# Tuning a nanobody against an HPt domain protein

The target is an HPt domain-containing protein from unclassified Lachnospiraceae, and the sequence shown may be just one domain of it. The binder, a nanobody, is modelled against a mostly helical site.

Target sequence: MTVQEFYEEVGGDYNDIMSRLRTEERIKKFAGMFTRDESYNTLIRCVNEGDADEAFRAAHTMKGMCQNMAFTRLYQSSHAITEILRGKDMDGAKQMLDTVTEDYNIVIAGIQKLLA

Starting nanobody: QVQLQESGGGLVQAGESLRLSCAASGGTENMSIFGWFRQAPGKEREFVASIRVRGGTEYAMDFVKGRFTISRDNSKNTLYLQMNSLKPEDTAVYYCAAFGIKGGGSPSEVNDYWGQGTQVTVSS

All structures and outcomes here are computed predictions, and none has been tested in the laboratory. Numbering runs sequentially along each chain rather than by an antibody scheme.

At the start, the nanobody's CDR1 loop meets target Q76 and S77, while CDR2 faces target R73 and D103. CDR3 lies across target Y75, H79, A80 and E83 and reaches D13, D16 and R20. Framework residues F37 and F47 cover target I84. Each design is made from the working design, initially the starting nanobody, and its substitutions are kept only if it ranks higher.

## 1. Y59F + G100L

What happens when CDR2 loses a hydroxyl and a CDR3 glycine becomes leucine?

The design ranks far lower. Binder Y59 only grazes target R73, while the G100 backbone hydrogen-bonds to target Q76. The variant has no reliable pose, so its new contacts are unknown and neither substitution can be singled out.

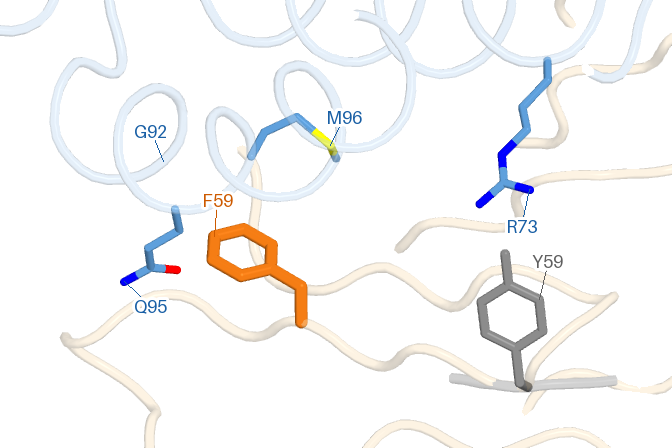
Y59F overlaid on the earlier pose, with the old side chain gray, the new one orange and target R73, G92, Q95 and M96 blue. In every panel, a dashed line is a polar contact in that particular model; the discussion ignores those that don't recur across predictions.

## 2. F99G + S108Q

How does CDR3 fare with an aromatic ring removed and a serine replaced by glutamine?

This design ranks much worse and cannot be placed with confidence. Binder F99 rests against target H79, A80 and E83, and S108 against target R20. Glycine would leave the ring's space empty, a plausible cost, though the glutamine may contribute.

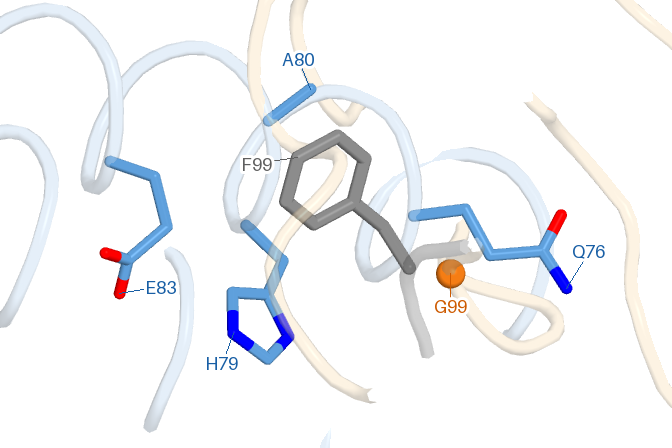
F99G on the earlier pose, beside target Q76, H79, A80 and E83.

## 3. R54N + S108T

What comes of neutralizing a CDR2 arginine and adding a methyl group in CDR3?

The predicted effect is negative. Binder R54 sits near the like charge of target R73, and S108 touches target R20, but neither replacement keeps a steady contact. Binder I101 gains packing with target Y75, while G100 loses its bond to target Q76 and K102 its salt bridge to target D13. Those losses may outweigh any relief from repulsion.

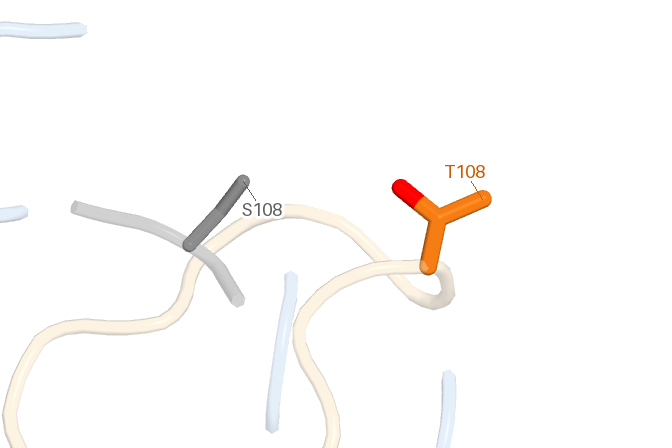
S108T with the old binder laid onto the new pose, and no target residue near enough to draw.

## 4. R54I + K102R

Where does a design land with isoleucine in CDR2 and a different positive residue in CDR3?

It ranks about the same, so the working design stays. Binder I54 sheds the like-charge pairing with target R73 and finds no steady partner. Binder K102 forms salt bridges to target D13 and D16, whereas R102 keeps only D13. Binder F99 also loses target H79, and G100 its bond to target Q76, so benefits and costs may cancel.

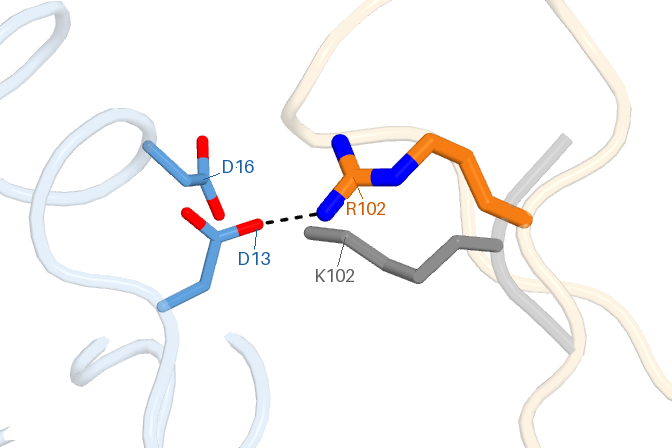
K102R with target D13 and D16.

## 5. I33V + G100S

What do a shorter branched residue in CDR1 and a serine in CDR3 do together?

They are predicted to diminish binding sharply, and no dependable pose emerges. Binder I33 packs against target Q76 and S77, and the G100 backbone bonds to that same Q76. Even small changes may unsettle loops that converge on one target residue.

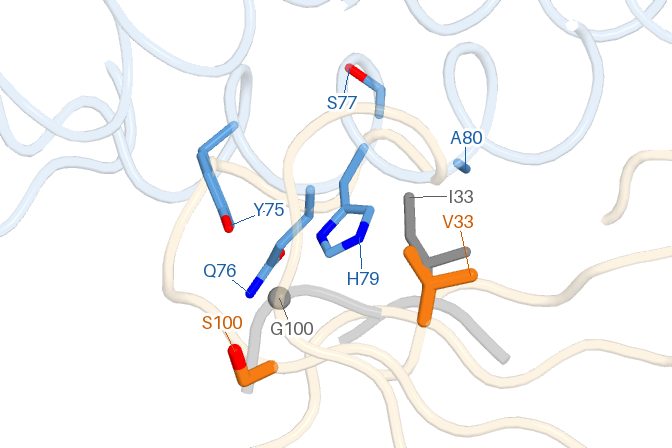
I33V + G100S on the earlier pose, near target Y75, Q76, S77, H79 and A80.

## 6. I33L + R52N

How does leucine in CDR1 combine with asparagine in CDR2?

The pair ranks far lower, with an uncertain placement. Leucine reshapes the side chain facing target Q76 and S77. Binder R52, although near the positive charge of target R73, hydrogen-bonds to its backbone and forms a salt bridge with target D103. Neutral asparagine cannot make that bridge, which may account for part of the drop.

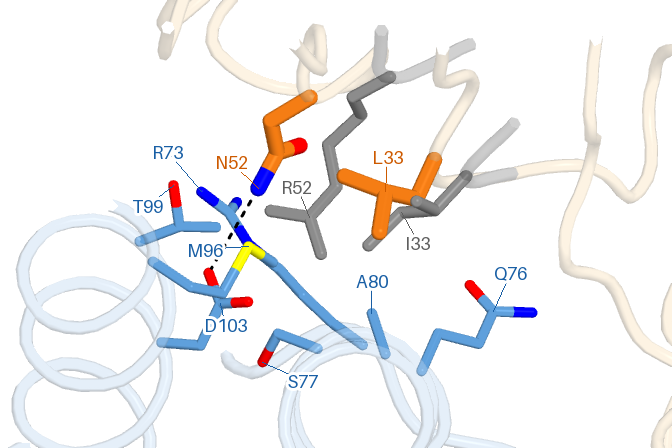
I33L + R52N amid target residues including R73, Q76, S77 and D103.

## 7. I33E + G100M

What follows from a negative charge in CDR1 and a methionine in CDR3?

The predicted effect is strongly negative, and the new contacts cannot be read reliably. Glutamate puts a charge where binder I33 packs against target Q76 and S77, and methionine adds bulk where the binder backbone approaches target Q76. Burying the charge or crowding the loop could each be costly.

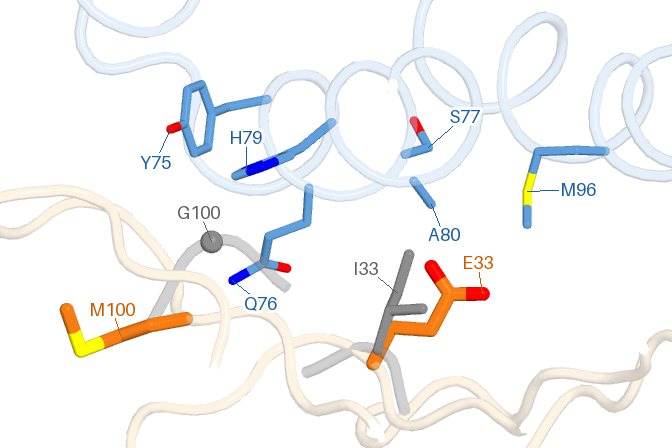
I33E + G100M on the earlier pose, with target residues including Q76, S77, H79 and A80.

## 8. S50D + S108G

What if a CDR2 serine becomes aspartate and a CDR3 serine becomes glycine?

The result ranks much worse and has no trustworthy pose. Binder S50 brushes target M96, a nonpolar neighbour that offers a carboxylate little in exchange for lost water. Glycine removes the side chain at a position touching target R20. Either could matter.

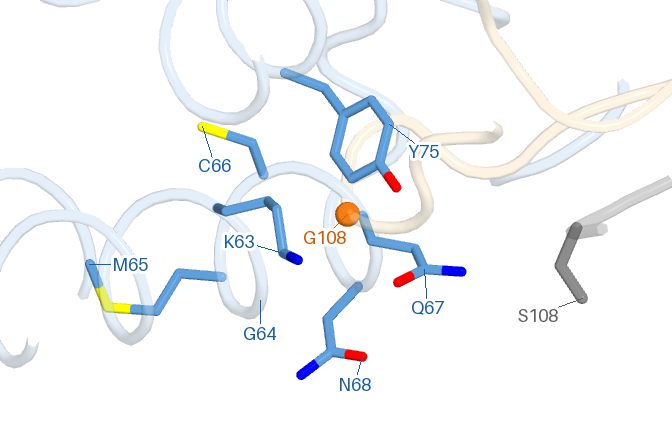
S108G on the earlier pose, near target K63 through N68 and Y75.

## 9. I33F + K102Y

How do new aromatic rings in CDR1 and CDR3 affect the design?

They are predicted to diminish binding greatly, leaving the pose unresolved. Phenylalanine may be too large for the space binder I33 fills beside target Q76 and S77. Tyrosine lacks the charge that pairs binder K102 with target D13 and D16.

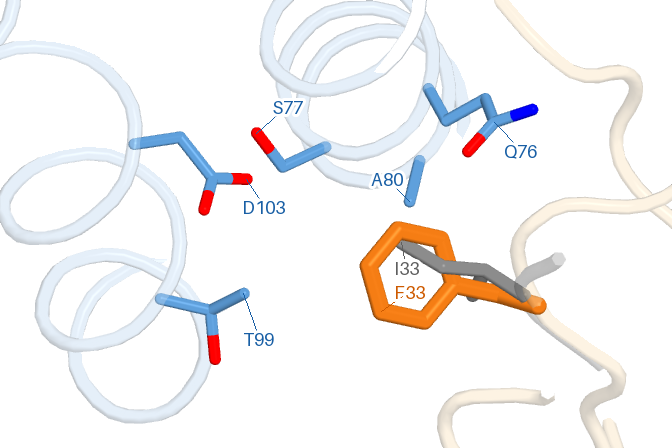
I33F on the earlier pose, among target Q76, S77, A80, T99 and D103.

## 10. S50D + F99L

What does the CDR2 aspartate do when paired with leucine in CDR3?

This design ranks far lower, without a credible pose. Leucine is hydrophobic but lacks the flat face that binder F99 offers target H79, A80 and E83. Since S50D, near target M96, also appears in design 8, the leucine's own effect is unclear.

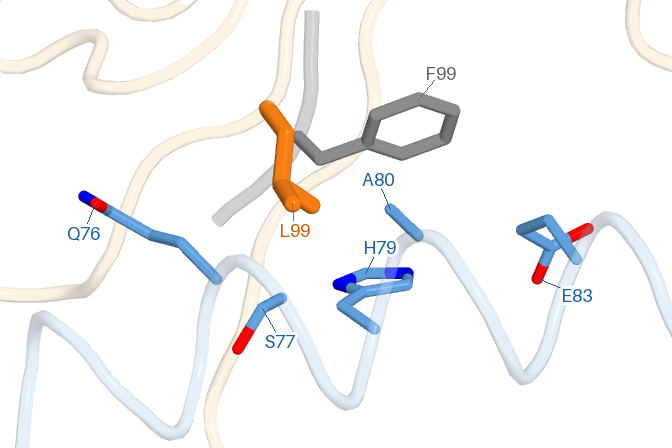
F99L on the earlier pose, with target Q76, S77, H79, A80 and E83.

## 11. R54E + G100T

What results from reversing a CDR2 charge and placing threonine in CDR3?

The predicted effect is heavily negative, and the placement is unreliable. Glutamate could in principle attract target R73, which binder R54 would repel. Branched threonine, however, restricts the backbone where G100 bonds to target Q76, and may override any such gain.

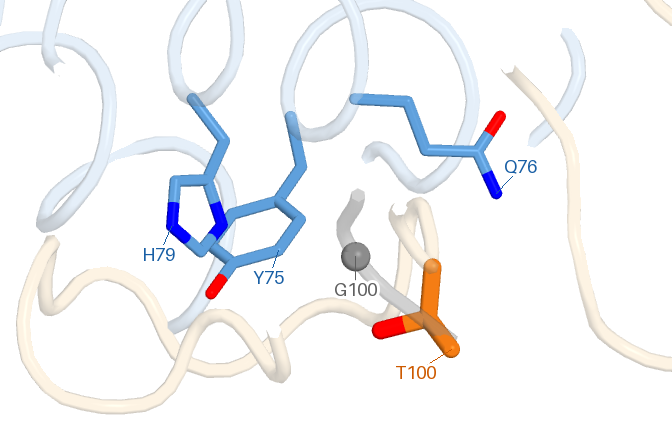
G100T on the earlier pose, beside target Y75, Q76 and H79.

## 12. S32G + D112L

How does the design respond to losing polar side chains in CDR1 and CDR3?

It ranks much worse. Binder S32 hydrogen-bonds to target Q76, which G32 hardly reaches. Binder D112 bonds to and packs against target H79, whereas L112 only packs, against H79 and E83.

Elsewhere, binder R52 and Y59 gain packing with target R73 and T99 respectively, and target Y75 trades contact with binder V110 for a hydrogen bond from N111. The added contacts apparently fail to compensate for what is lost.

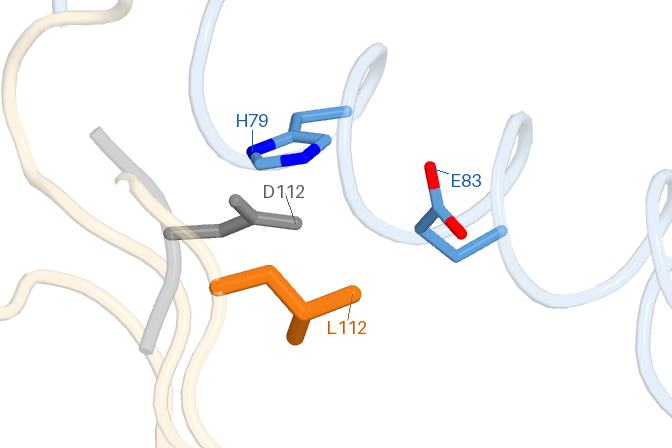
D112L with target H79 and E83.

## 13. I33H + S108P

What is the effect of histidine in CDR1 together with proline in CDR3?

The pair is predicted to diminish binding steeply, and yields no firm pose. A polar ring may fit poorly where binder I33 meets target Q76 and S77. Proline could also redirect the loop where S108 touches target R20.

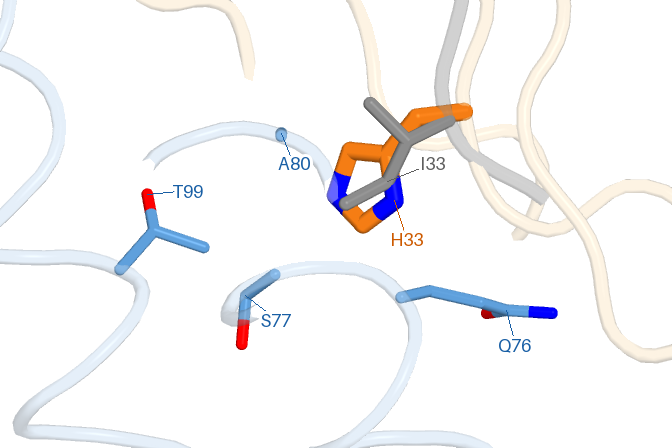
I33H on the earlier pose, near target Q76, S77, A80 and T99.

## 14. F99E + G100S

What happens when neighbouring CDR3 residues both become polar?

The design ranks far lower, and its contacts are uncertain. Glutamate replaces the ring lying on target H79, A80 and E83, and could be repelled by E83. Serine may constrain the backbone facing target Q76, but as in design 5 its effect is not isolated.

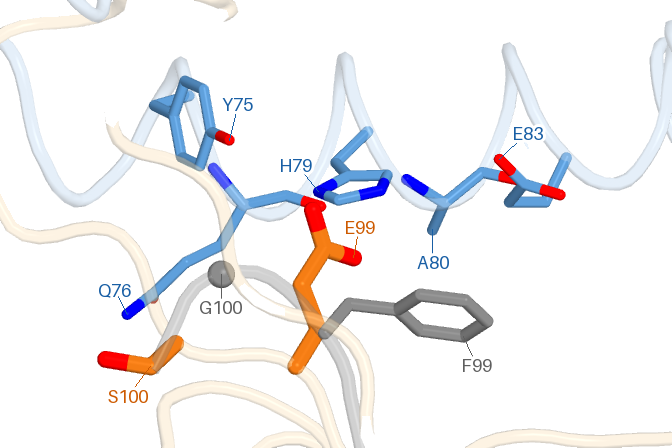
F99E + G100S on the earlier pose, with target Y75, Q76, H79, A80 and E83.

## 15. R54N + S108F

How does the CDR2 asparagine fare alongside phenylalanine in CDR3?

This combination ranks much worse, with no secure placement. As in design 3, R54N removes a positive charge near target R73, but the drop is larger here. That suggests phenylalanine is harder to accommodate than threonine where binder S108 meets target R20.

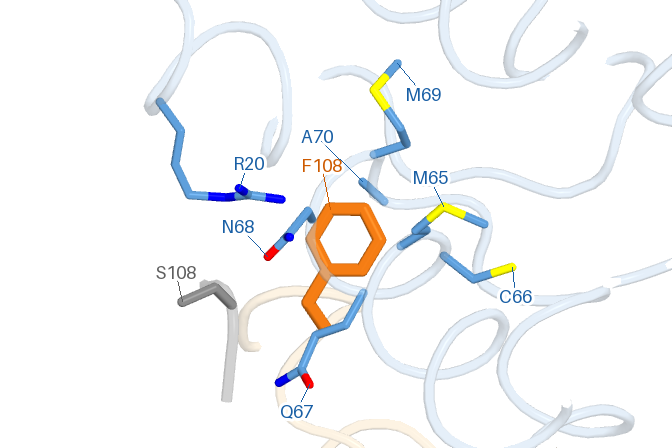
S108F on the earlier pose, beside target R20 and M65 through A70.

## 16. F99R + D112P

What do arginine and proline do near opposite ends of CDR3?

Their predicted effect is strongly negative, and no reliable complex results. Arginine puts a flexible, charged chain in place of the ring covering target H79, A80 and E83. Proline cannot reproduce the hydrogen bond from binder D112 to target H79 and may distort the loop.

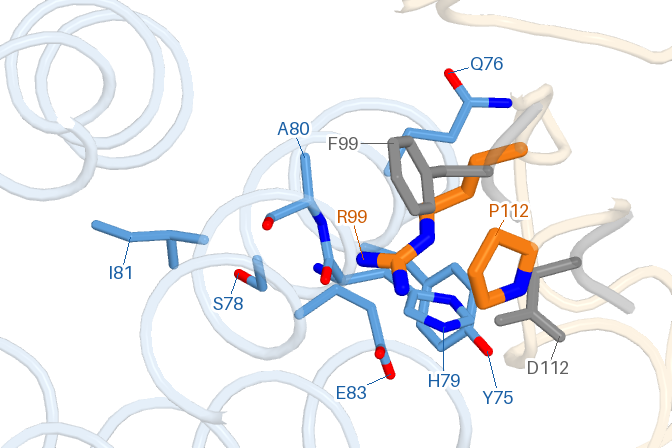
F99R + D112P on the earlier pose, with target residues including Q76, H79, A80 and E83.

## 17. I33L + D112S

How does leucine in CDR1 combine with serine in CDR3?

The design ranks higher and becomes the working design. Binder L33 keeps the packing against target Q76 and S77, while S112 gives up the hydrogen bond to target H79 and only skims it. Binder N30 gains a backbone hydrogen bond to target Q76, R52 gains packing with target R73, and V110 leaves target Y75.

CDR1 may be seated better, though neither substitution can take sole credit. Leucine's presence here also points to R52N as the likelier problem in design 6.

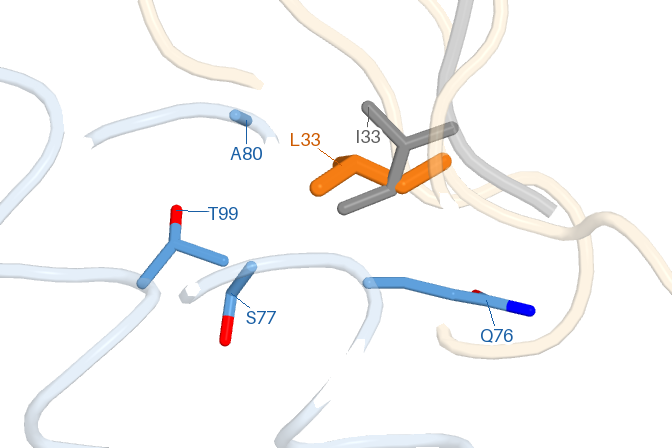
I33L with target Q76, S77, A80 and T99.

## 18. M31V + V110G

What comes of shrinking a hydrophobic residue in each of CDR1 and CDR3?

The pair is predicted to boost binding, and both substitutions join the working design. Binder V31, like M31, only brushes target Q76, and neither V110 nor G110 holds a steady contact. Binder Y59 gains packing against target Q95. Contacts at the substituted positions do not explain the gain, which may come indirectly through loop shape.

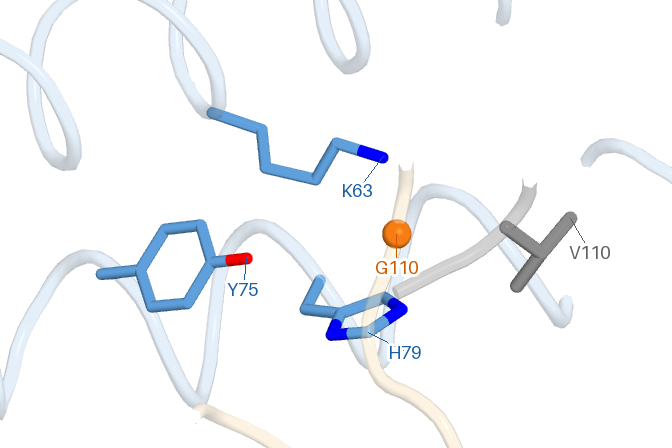
V110G with the old binder laid onto the new pose, near target K63, Y75 and H79.

## 19. F99I + G110D

What if CDR3 takes isoleucine for its phenylalanine and aspartate for its new glycine?

The design ranks far lower and has no convincing pose, so neither substitution is kept. In the working design, binder F99 lies against target Q76, H79 and A80, and G110 has no steady partner. Isoleucine may cover that surface poorly, while aspartate could alter the loop through its charge or reduced flexibility.

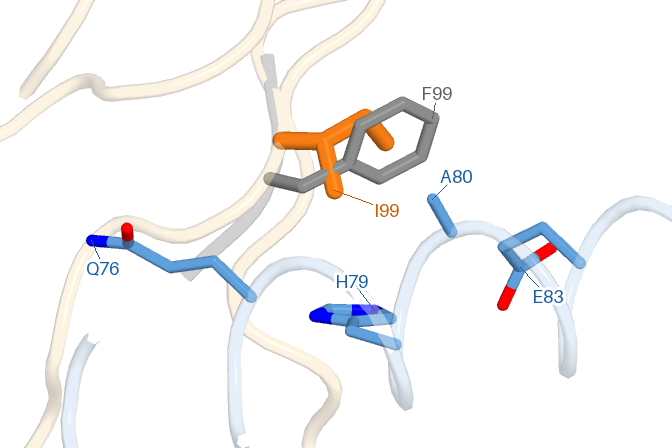
F99I with target Q76, H79, A80 and E83.

## The resulting nanobody

Design 18 is the best overall, carrying M31V + I33L + V110G + D112S. It ranks far higher than the starting nanobody, and its interface is predicted with confidence.

Final sequence: QVQLQESGGGLVQAGESLRLSCAASGGTENVSLFGWFRQAPGKEREFVASIRVRGGTEYAMDFVKGRFTISRDNSKNTLYLQMNSLKPEDTAVYYCAAFGIKGGGSPSEGNSYWGQGTQVTVSS

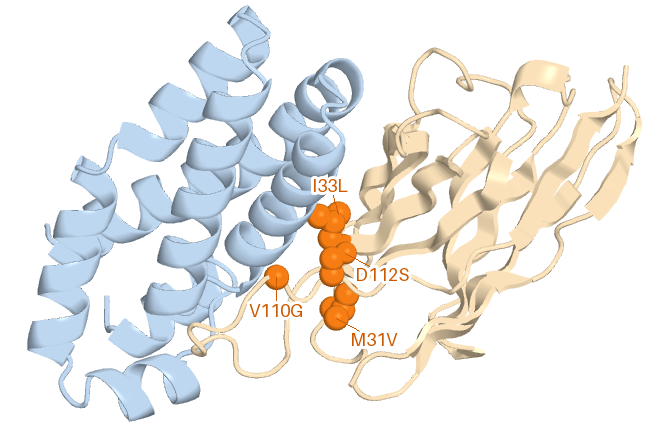
The whole final complex, with the target pale blue, the binder pale orange and side chains that differ from the start as orange spheres.

## What this target wants from a binder

The predictions favor a CDR1 gathered around target Q76, with hydrogen bonds from the backbone of binder N30, S32 and L33 and from the S32 side chain. Position 33 appears to suit a medium aliphatic residue, leucine or isoleucine. In CDR3 they favor phenylalanine at 99, against target Q76, H79 and A80, and glycine at 100, whose backbone bonds to target H79 in the final model. In CDR2 they favor arginine at 52, paired with target D103.

Hydrophobic and aromatic side chains complete the modelled interface. Binder F37 and F47 cover target I84, with F47 also reaching G92 and M96. Binder Y59 and M61 meet target Q95, and W114 rests on target E83. The framework residues among these are never varied, so their tolerance is unknown.

The predictions also favor the smaller V31, G110 and S112, which make little direct contact, and the final interface does without the starting contacts to target D13, D16 and R20. They disfavor every design that replaces binder F99 or G100, as well as those with a shorter, charged or aromatic residue at 33, glycine at 32, aspartate at 50, asparagine at 52 or any tested change at 108. Because the substitutions come in pairs, these cautions are firmest where the drop recurs with different partners.